# Mutating a minibinder against a bacterial PqqD family protein

The target is a PqqD family protein from bacteria.

Target sequence: MSTVMGKRVKKVSQNYMDTVMHHNPEYKWSVNEDGIVVIDVINKGIHHKIAQKFFHKPETSHISLDKHGSKLWISIDGSKTVYDILNIMSDAFPDEKKYMLNRVIAFMQTLQNNKFIYADTNKKQQ

Starting binder sequence: SEKEAELSYLQNKMIQLQFYIVETQIDLQEAEDEGNEEAVKKAKSKLKKLKKAMSQAQKKYDAVLQ

The two are predicted to dock like this:
Amino acid sequence: MSTVMGKRVKKVSQNYMDTVMHHNPEYKWSVNEDGIVVIDVINKGIHHKIAQKFFHKPETSHISLDKHGSKLWISIDGSKTVYDILNIMSDAFPDEKKYMLNRVIAFMQTLQNNKFIYADTNKKQQ
Amino acid sequence: SEKEAELSYLQNKMIQLQFYIVETQIDLQEAEDEGNEEAVKKAKSKLKKLKKAMSQAQKKYDAVLQ
Repeated sequence: MSTVMGKRVKKVSQNYMDTVMHHNPEYKWSVNEDGIVVIDVINKGIHHKIAQKFFHKPETSHISLDKHGSKLWISIDGSKTVYDILNIMSDAFPDEKKYMLNRVIAFMQTLQNNKFIYADTNKKQQ
Repeated sequence: SEKEAELSYLQNKMIQLQFYIVETQIDLQEAEDEGNEEAVKKAKSKLKKLKKAMSQAQKKYDAVLQ
């Protein structure tokens, strides 16, 4: 399950750090009273209130991030690189700077793997 | 379909658990490096509970998929 920490961080650091990320507009999101980002994901197979009642499952799943993931998510604006976001996160949580690279990489990969964000196809003249 | 809806719900639940696990793994690493024994204990306990919840969700997912 935890197959990516450390080793992946080293391997992707240069090229990945220059990547510009975008929110996937397919997923609505909001910020709650505690400043936590909640990403809304529609449950497949539940399209109407009648079907929801019939299947006994909520129409929408709510994916809550923690305080670090929330700041990272909000910082993704389609113009900032992963490196820019690392700097933003380090400034926002200065007492946690030692592990911030690991945290940013793990969160970015988790968001990307679940298609909540995507990499810019026209990044930096490549 | 009822099967499709159940699989989707379980998948989204596992996604939430994935974020919680990642968050807790980093907290544990940080606590261990700082020598904060209370934080280490809390993070380990939380991680154990999260991994158990993930395993149960995966088991249900596999049973429905079968």

Nothing here was measured in a binding experiment: all structures and outcomes are computed predictions.

## Design 1: E4→M

What happens when methionine replaces a glutamate near the start of the binder's first helix? Predicted binding stays about the same. E4 only grazes target K44 and G45, and methionine just brushes K44, so neither side chain seems to contribute much. The starting design remains the running best.

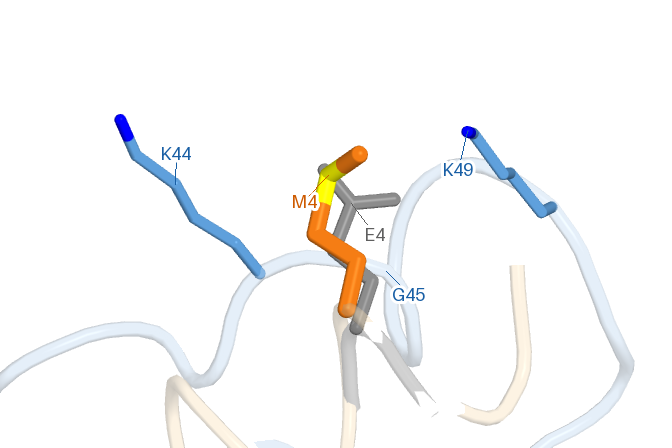
E4→M beside target K44, G45 and K49, with the old side chain in gray, the new one in orange and target residues in blue. Here and below, any dashes link polar atoms that lie close in one sampled model; the text goes by what most predictions agree on, which may be fewer bonds.

## Design 2: F19→M

Can methionine stand in for the aromatic ring at binder position 19? This design is expected to be a weaker binder. F19 sits in a largely hydrophobic pocket formed by target I63, L65, F107, T110, L111 and F116. Methionine loses I63, L65 and F107, and binder I26 also slips off target N102. A slim, flexible chain probably fills the pocket less completely than a broad ring.

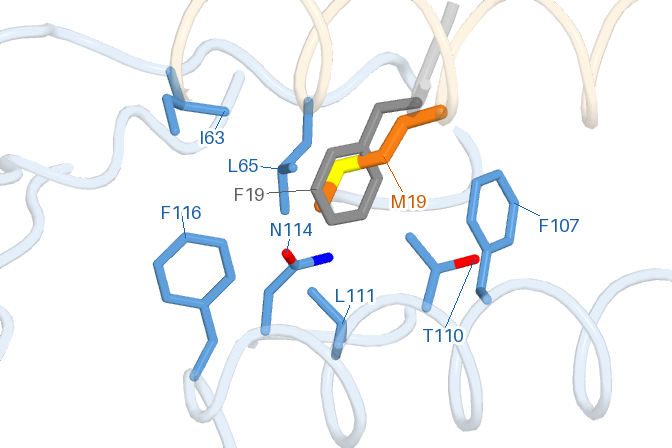
F19→M among target I63, L65, F107, T110, L111 and F116.

## Design 3: S8→Q + D33→Y

How does the binder respond to larger side chains toward both ends of its first helix? A weaker binder is expected. S8 rests against target N43 and K44 and hydrogen bonds to the K44 backbone, whereas glutamine keeps only the N43 contact. Tyrosine at 33 still lies against target Y99 but lacks the aspartate's hydrogen bond to it, and binder Q29 loses touch with Y99. Either mutation could be responsible.

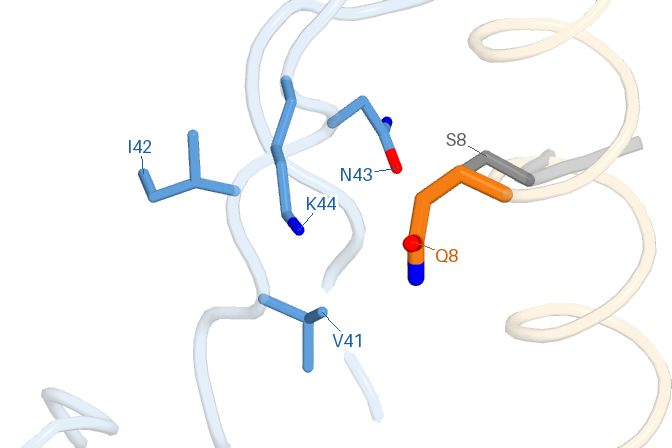
S8→Q with target V41, I42, N43 and K44.

## Design 4: S8→W + F19→A

What if binder position 8 grows to tryptophan while position 19 shrinks to alanine? The pair is expected to make a far weaker binder. It cannot be placed reliably on the target, so there are no new contacts to read. Alanine would leave the F19 pocket mostly empty, and tryptophan may crowd the target loop at N43 and K44, but these effects cannot be separated.

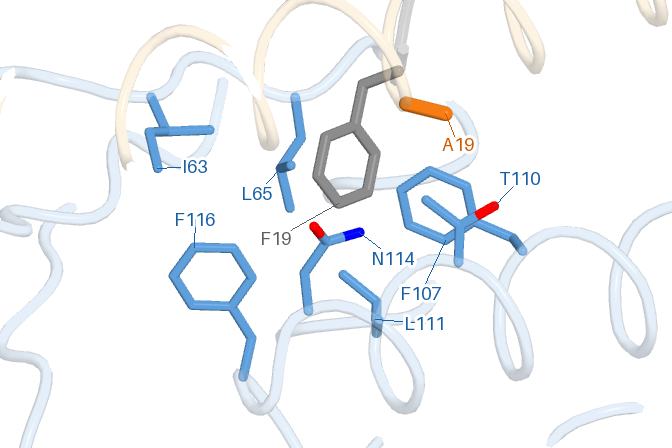
F19→A with target I63, L65, F107, L111 and F116.

## Design 5: S8→A

Does the hydroxyl of binder S8 matter? Without it, the design is expected to be a weaker binder. Alanine cannot make serine's hydrogen bond to the target K44 backbone, and it only skims N43. Small size alone therefore seems insufficient here, and the hydroxyl probably fastens the helix to this loop.

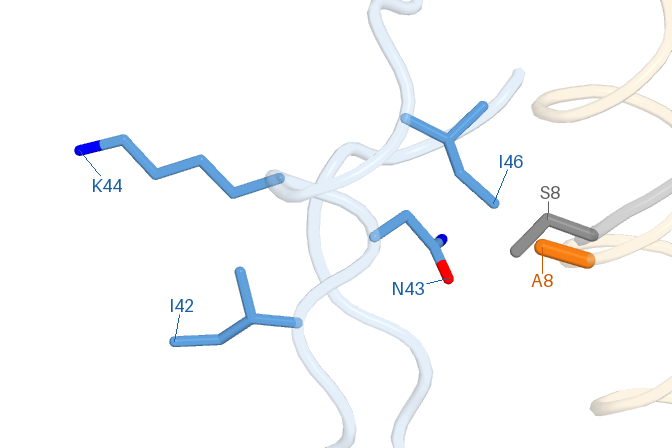
S8→A next to target I42, N43, K44 and I46.

## Design 6: Q18→K

What does a positive charge do at binder position 18? The result is expected to be neither a stronger nor a weaker binder. Glutamine's hydrogen bond to target N114 disappears, and lysine makes only glancing contact with target T110. That bond apparently adds little, perhaps because water can replace it.

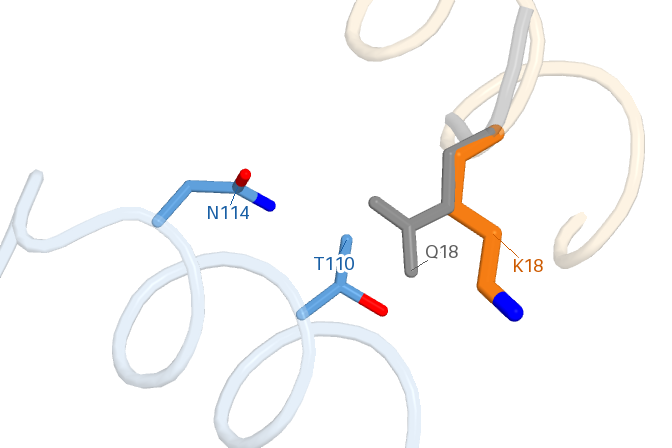
Q18→K near target T110 and N114.

## Design 7: E23→N

Binder E23 lies near the target's negatively charged D66, so how does a shorter, neutral residue fare? It is expected to give a weaker binder. Despite the like charges, E23 rests against D66 and hydrogen bonds to its backbone. Asparagine instead hydrogen bonds to target D66 and R103 and touches F107. These contacts look reasonable and do not explain the decline.

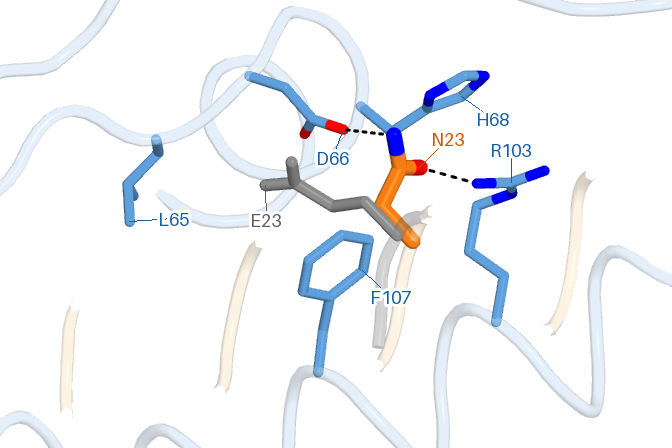
E23→N with target D66, H68, R103 and F107.

## Design 8: E23→Q

And if binder position 23 loses its charge but keeps its length? Expected binding is essentially unchanged. Glutamine gives up the backbone hydrogen bond while lying against target D66, R103 and F107. Neither that bond nor the like charge appears decisive, although their effects could cancel. The starting design is still the running best.

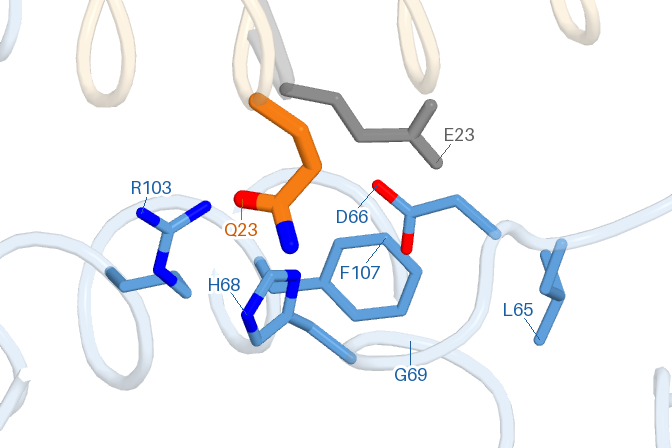
E23→Q with target D66, H68, R103 and F107.

## Design 9: Q25→E + Q29→E

What follows when two binder glutamines, a helical turn apart, become glutamates? This design is expected to be a stronger binder. Q25 has no lasting partner, but E25 forms a salt bridge with target R8. Position 29 trades packing against target Y99 for a hydrogen bond to N102. Elsewhere, binder E34 gains a hydrogen bond to Y99, while binder I26 leaves N102.

Negative charge plausibly suits a target region that carries R8 and R103, though neither mutation can be credited alone. Both are carried forward in the new running best.

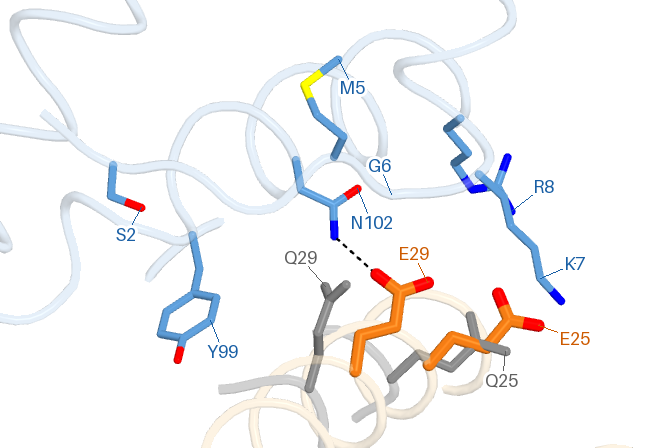
Q25→E + Q29→E with target K7, R8, Y99 and N102.

## Design 10: A5→L + E30→Q

How does added bulk at binder position 5 combine with a neutral residue at 30? A binder comparable to the running best is expected. A5 touches target G45, I46 and F55, while leucine touches N43, F55 and K57 and its backbone bonds to that of K44. Binder S8 gains a hydrogen bond to N43. Q30 stays against target Y99 but loses the salt bridge to R103, and binder E34 loses its bond to Y99. Gains and losses may balance, and neither mutation is kept.

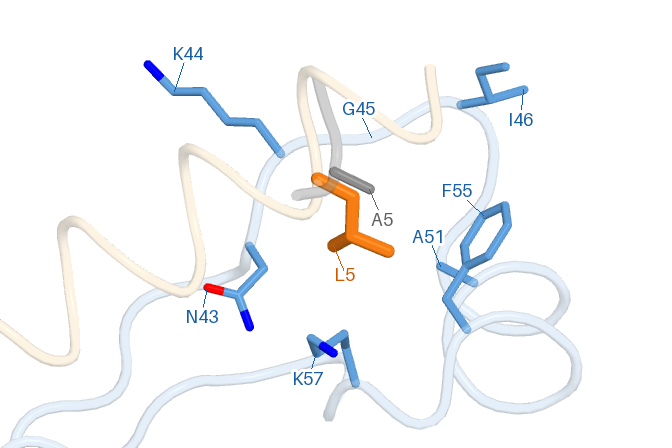
A5→L among target N43, K44, I46, F55 and K57.

## Design 11: A5→T + F19→D

Can polar residues serve at two nonpolar binder positions? The design is expected to be a much weaker binder, and it sits differently on the target. Threonine holds none of alanine's contacts with target G45, I46 and F55. Aspartate lies outside the F19 pocket, near the like charge of target D66. The cost of burying a charge is a likely cause, though A5→T may contribute.

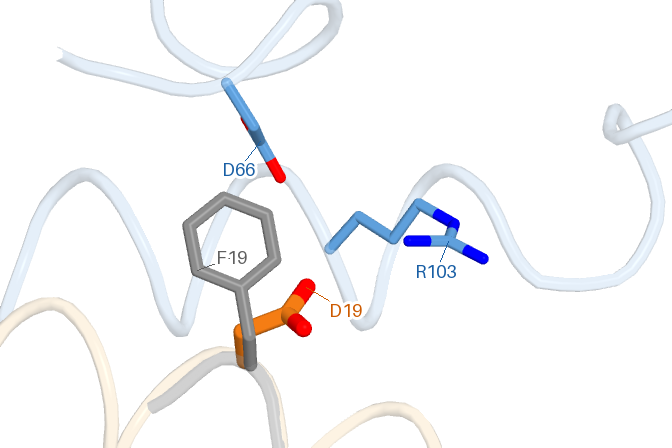
F19→D near target D66 and R103, with the old binder superimposed on the new pose.

## Design 12: E30→Q

What does neutralizing binder E30 do by itself? Predicted binding holds level with the running best. Packing against target Y99 survives, while the salt bridge to target R103 and binder E34's hydrogen bond to Y99 are lost. Relief from the like charge of target E96 may compensate.

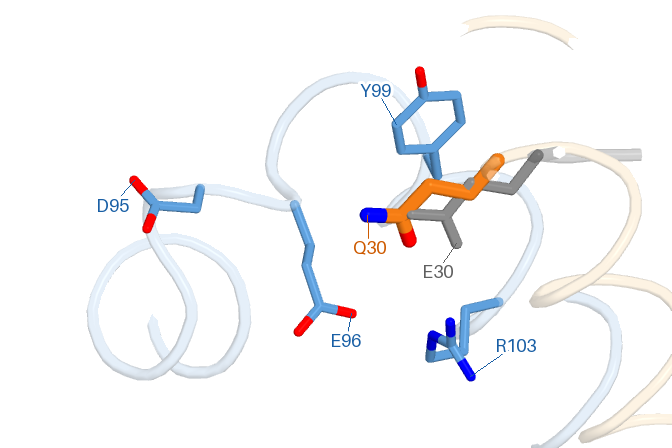
E30→Q beside target D95, E96, Y99 and R103.

## Design 13: E23→G + E30→Q

What if the same mutation comes with removal of the binder's side chain at 23? This is expected to be about as strong a binder as the running best, which stays in place. Glycine gives up target D66 and F107 and scarcely reaches R103. Q30 again loses its salt bridge but bonds to the backbone of target D95. Binder E34 loses its bond to target Y99, while binder Y20 bonds to the target S64 backbone and binder I26 regains target N102. Such adjustments may make the side chain at 23 dispensable.

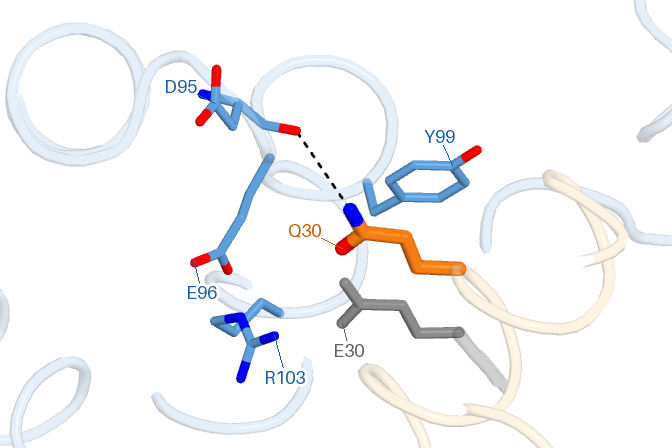
E30→Q with target D95, E96, Y99 and R103.

## Design 14: Q16→A + F19→M

How does methionine at binder position 19 behave with alanine a turn away? A far weaker binder is expected. A16 still touches target I63 but lacks glutamine's hydrogen bond to the S64 backbone. M19 retains only F107, L111 and F116 of the target pocket. Binder E23 shifts its bonds toward target H68 and R103, and binder A5 and E34 lose contacts. The drop exceeds that of F19→M alone, hinting that Q16 matters, although the running best has changed in between.

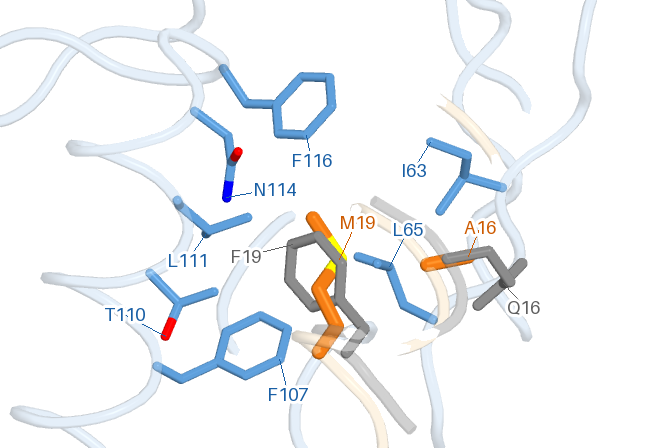
Q16→A + F19→M with target I63, L65, F107, L111 and F116.

## Design 15: A5→L

Does leucine at binder position 5 make a difference alone? No real change in binding is expected. Leucine keeps target I46, exchanges G45 and F55 for N43 and K57, and makes a backbone hydrogen bond with K44. This part of the target seems to accommodate the bulk without rewarding it, so A5 stays.

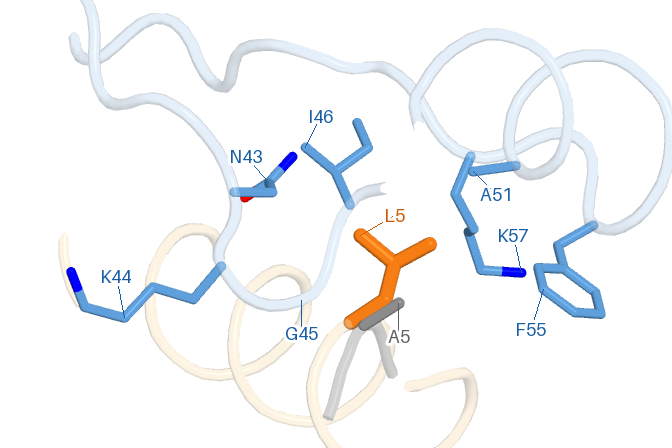
A5→L beside target N43, K44, G45, I46, F55 and K57.

## Design 16: K41→A

What about trimming a lysine on the binder's second helix? The design is expected to be a binder of similar strength. Neither residue holds a contact with the target, which probably explains the indifference. Binder E23 loses its packing against target F107 at no apparent cost, and the mutation is not kept.

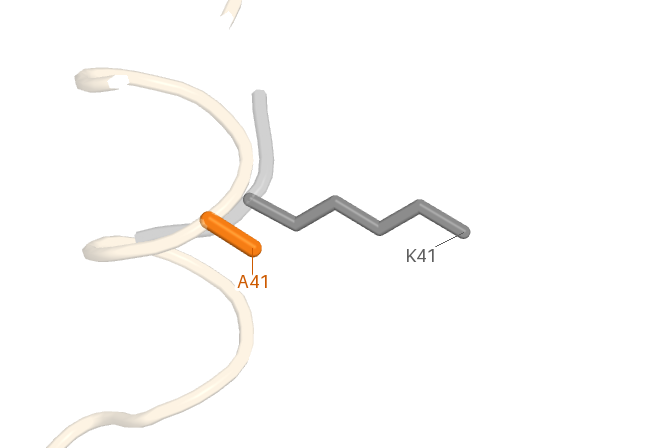
K41→A, with no target residue near enough to draw.

## Design 17: I26→G

What happens when glycine replaces a binder isoleucine that faces the target? The result is expected to be a stronger binder. I26 leans on target R103 and A106, whereas G26 hydrogen bonds to R103 through its backbone. Binder V22 gains packing against target F107, and binder E23 swaps its bond to the target D66 backbone for packing and a hydrogen bond with H68. Binder Q18 loses contact with target T110.

Glycine usually destabilizes a helix, but here removing a branched side chain may let the surfaces settle closer. I26→G joins Q25→E + Q29→E in the running best.

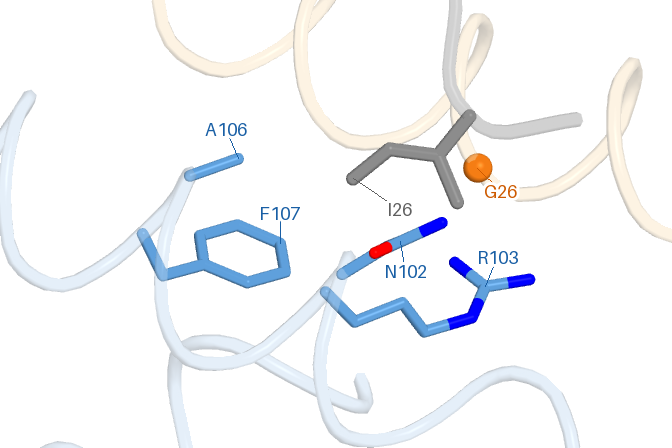
I26→G with target N102, R103, A106 and F107.

## Design 18: E6→L + Q16→M

Can hydrophobic side chains replace two of the binder's polar contacts? This design is expected to be a far weaker binder, and no dependable arrangement of the complex emerges. Leucine cannot form E6's salt bridge with target K57, nor can methionine reproduce Q16's hydrogen bond to the target S64 backbone. Either loss, or both, may account for the drop.

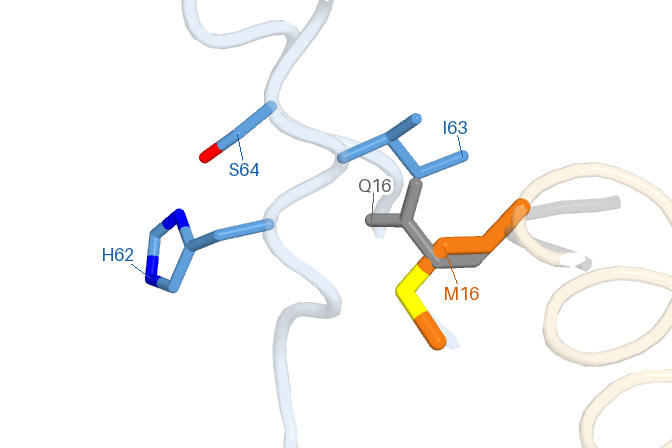
Q16→M alongside target H62, I63 and S64.

## Design 19: F19→W

How does a larger aromatic ring fit at binder position 19? Tryptophan is expected to make a weaker binder. It keeps target L65, F107, T110 and L111, reaches G69 and hydrogen bonds to D66, but abandons I63 and F116. Binder E29 also loses packing against target Y99. The pocket seems to suit phenylalanine's shape better, and F19 stays.

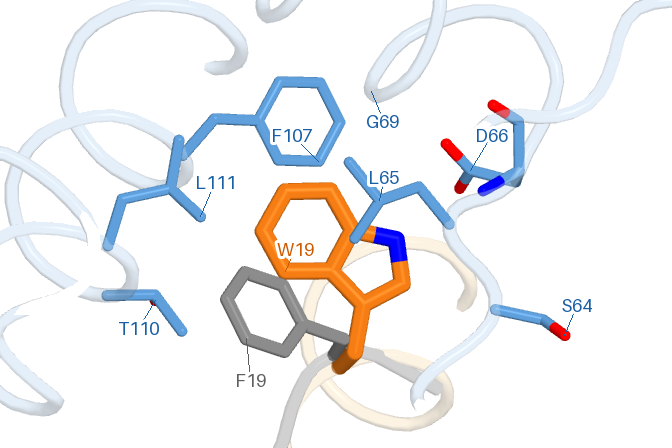
F19→W among target L65, D66, G69, F107, T110 and L111.

## Q25→E + I26→G + Q29→E

The best design overall is design 17. With these three mutations, it is expected to be a far stronger binder than the starting design, and its interface is predicted with confidence.

Final binder sequence: SEKEAELSYLQNKMIQLQFYIVETEGDLEEAEDEGNEEAVKKAKSKLKKLKKAMSQAQKKYDAVLQ

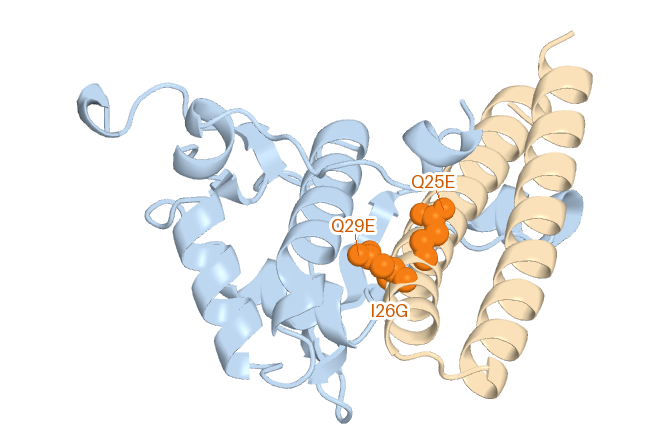
The whole final complex, with the target in pale blue, the binder in pale orange and the mutated positions as orange spheres.

## What this target wants from a binder

The predictions favor a long helix with phenylalanine at position 19, seated among target I63, L65, F107, T110, L111 and F116 and flanked by the binder's nonpolar I15 and V22. They also favor serine at 8, bonded to the target K44 backbone. Binder E6 and Q16 look worth keeping for their bonds to target K57 and S64, although neither is mutated alone.

Farther along the helix, the predictions favor glycine at 26 amid acidic side chains, with binder D27, E29, E30 and D33 facing target K98, Y99, N102 and R103. E25 and E29 are supported only as a pair, and the salt bridge to target R8 is not among the final contacts. Binder positions 4, 5, 18, 30 and 41 each tolerate a substitution without predicted gain.

The changes to avoid, by these predictions, are replacing F19, even with another hydrophobic residue, removing the hydroxyl at 8, placing asparagine at 23, and making positions 6 and 16 hydrophobic together.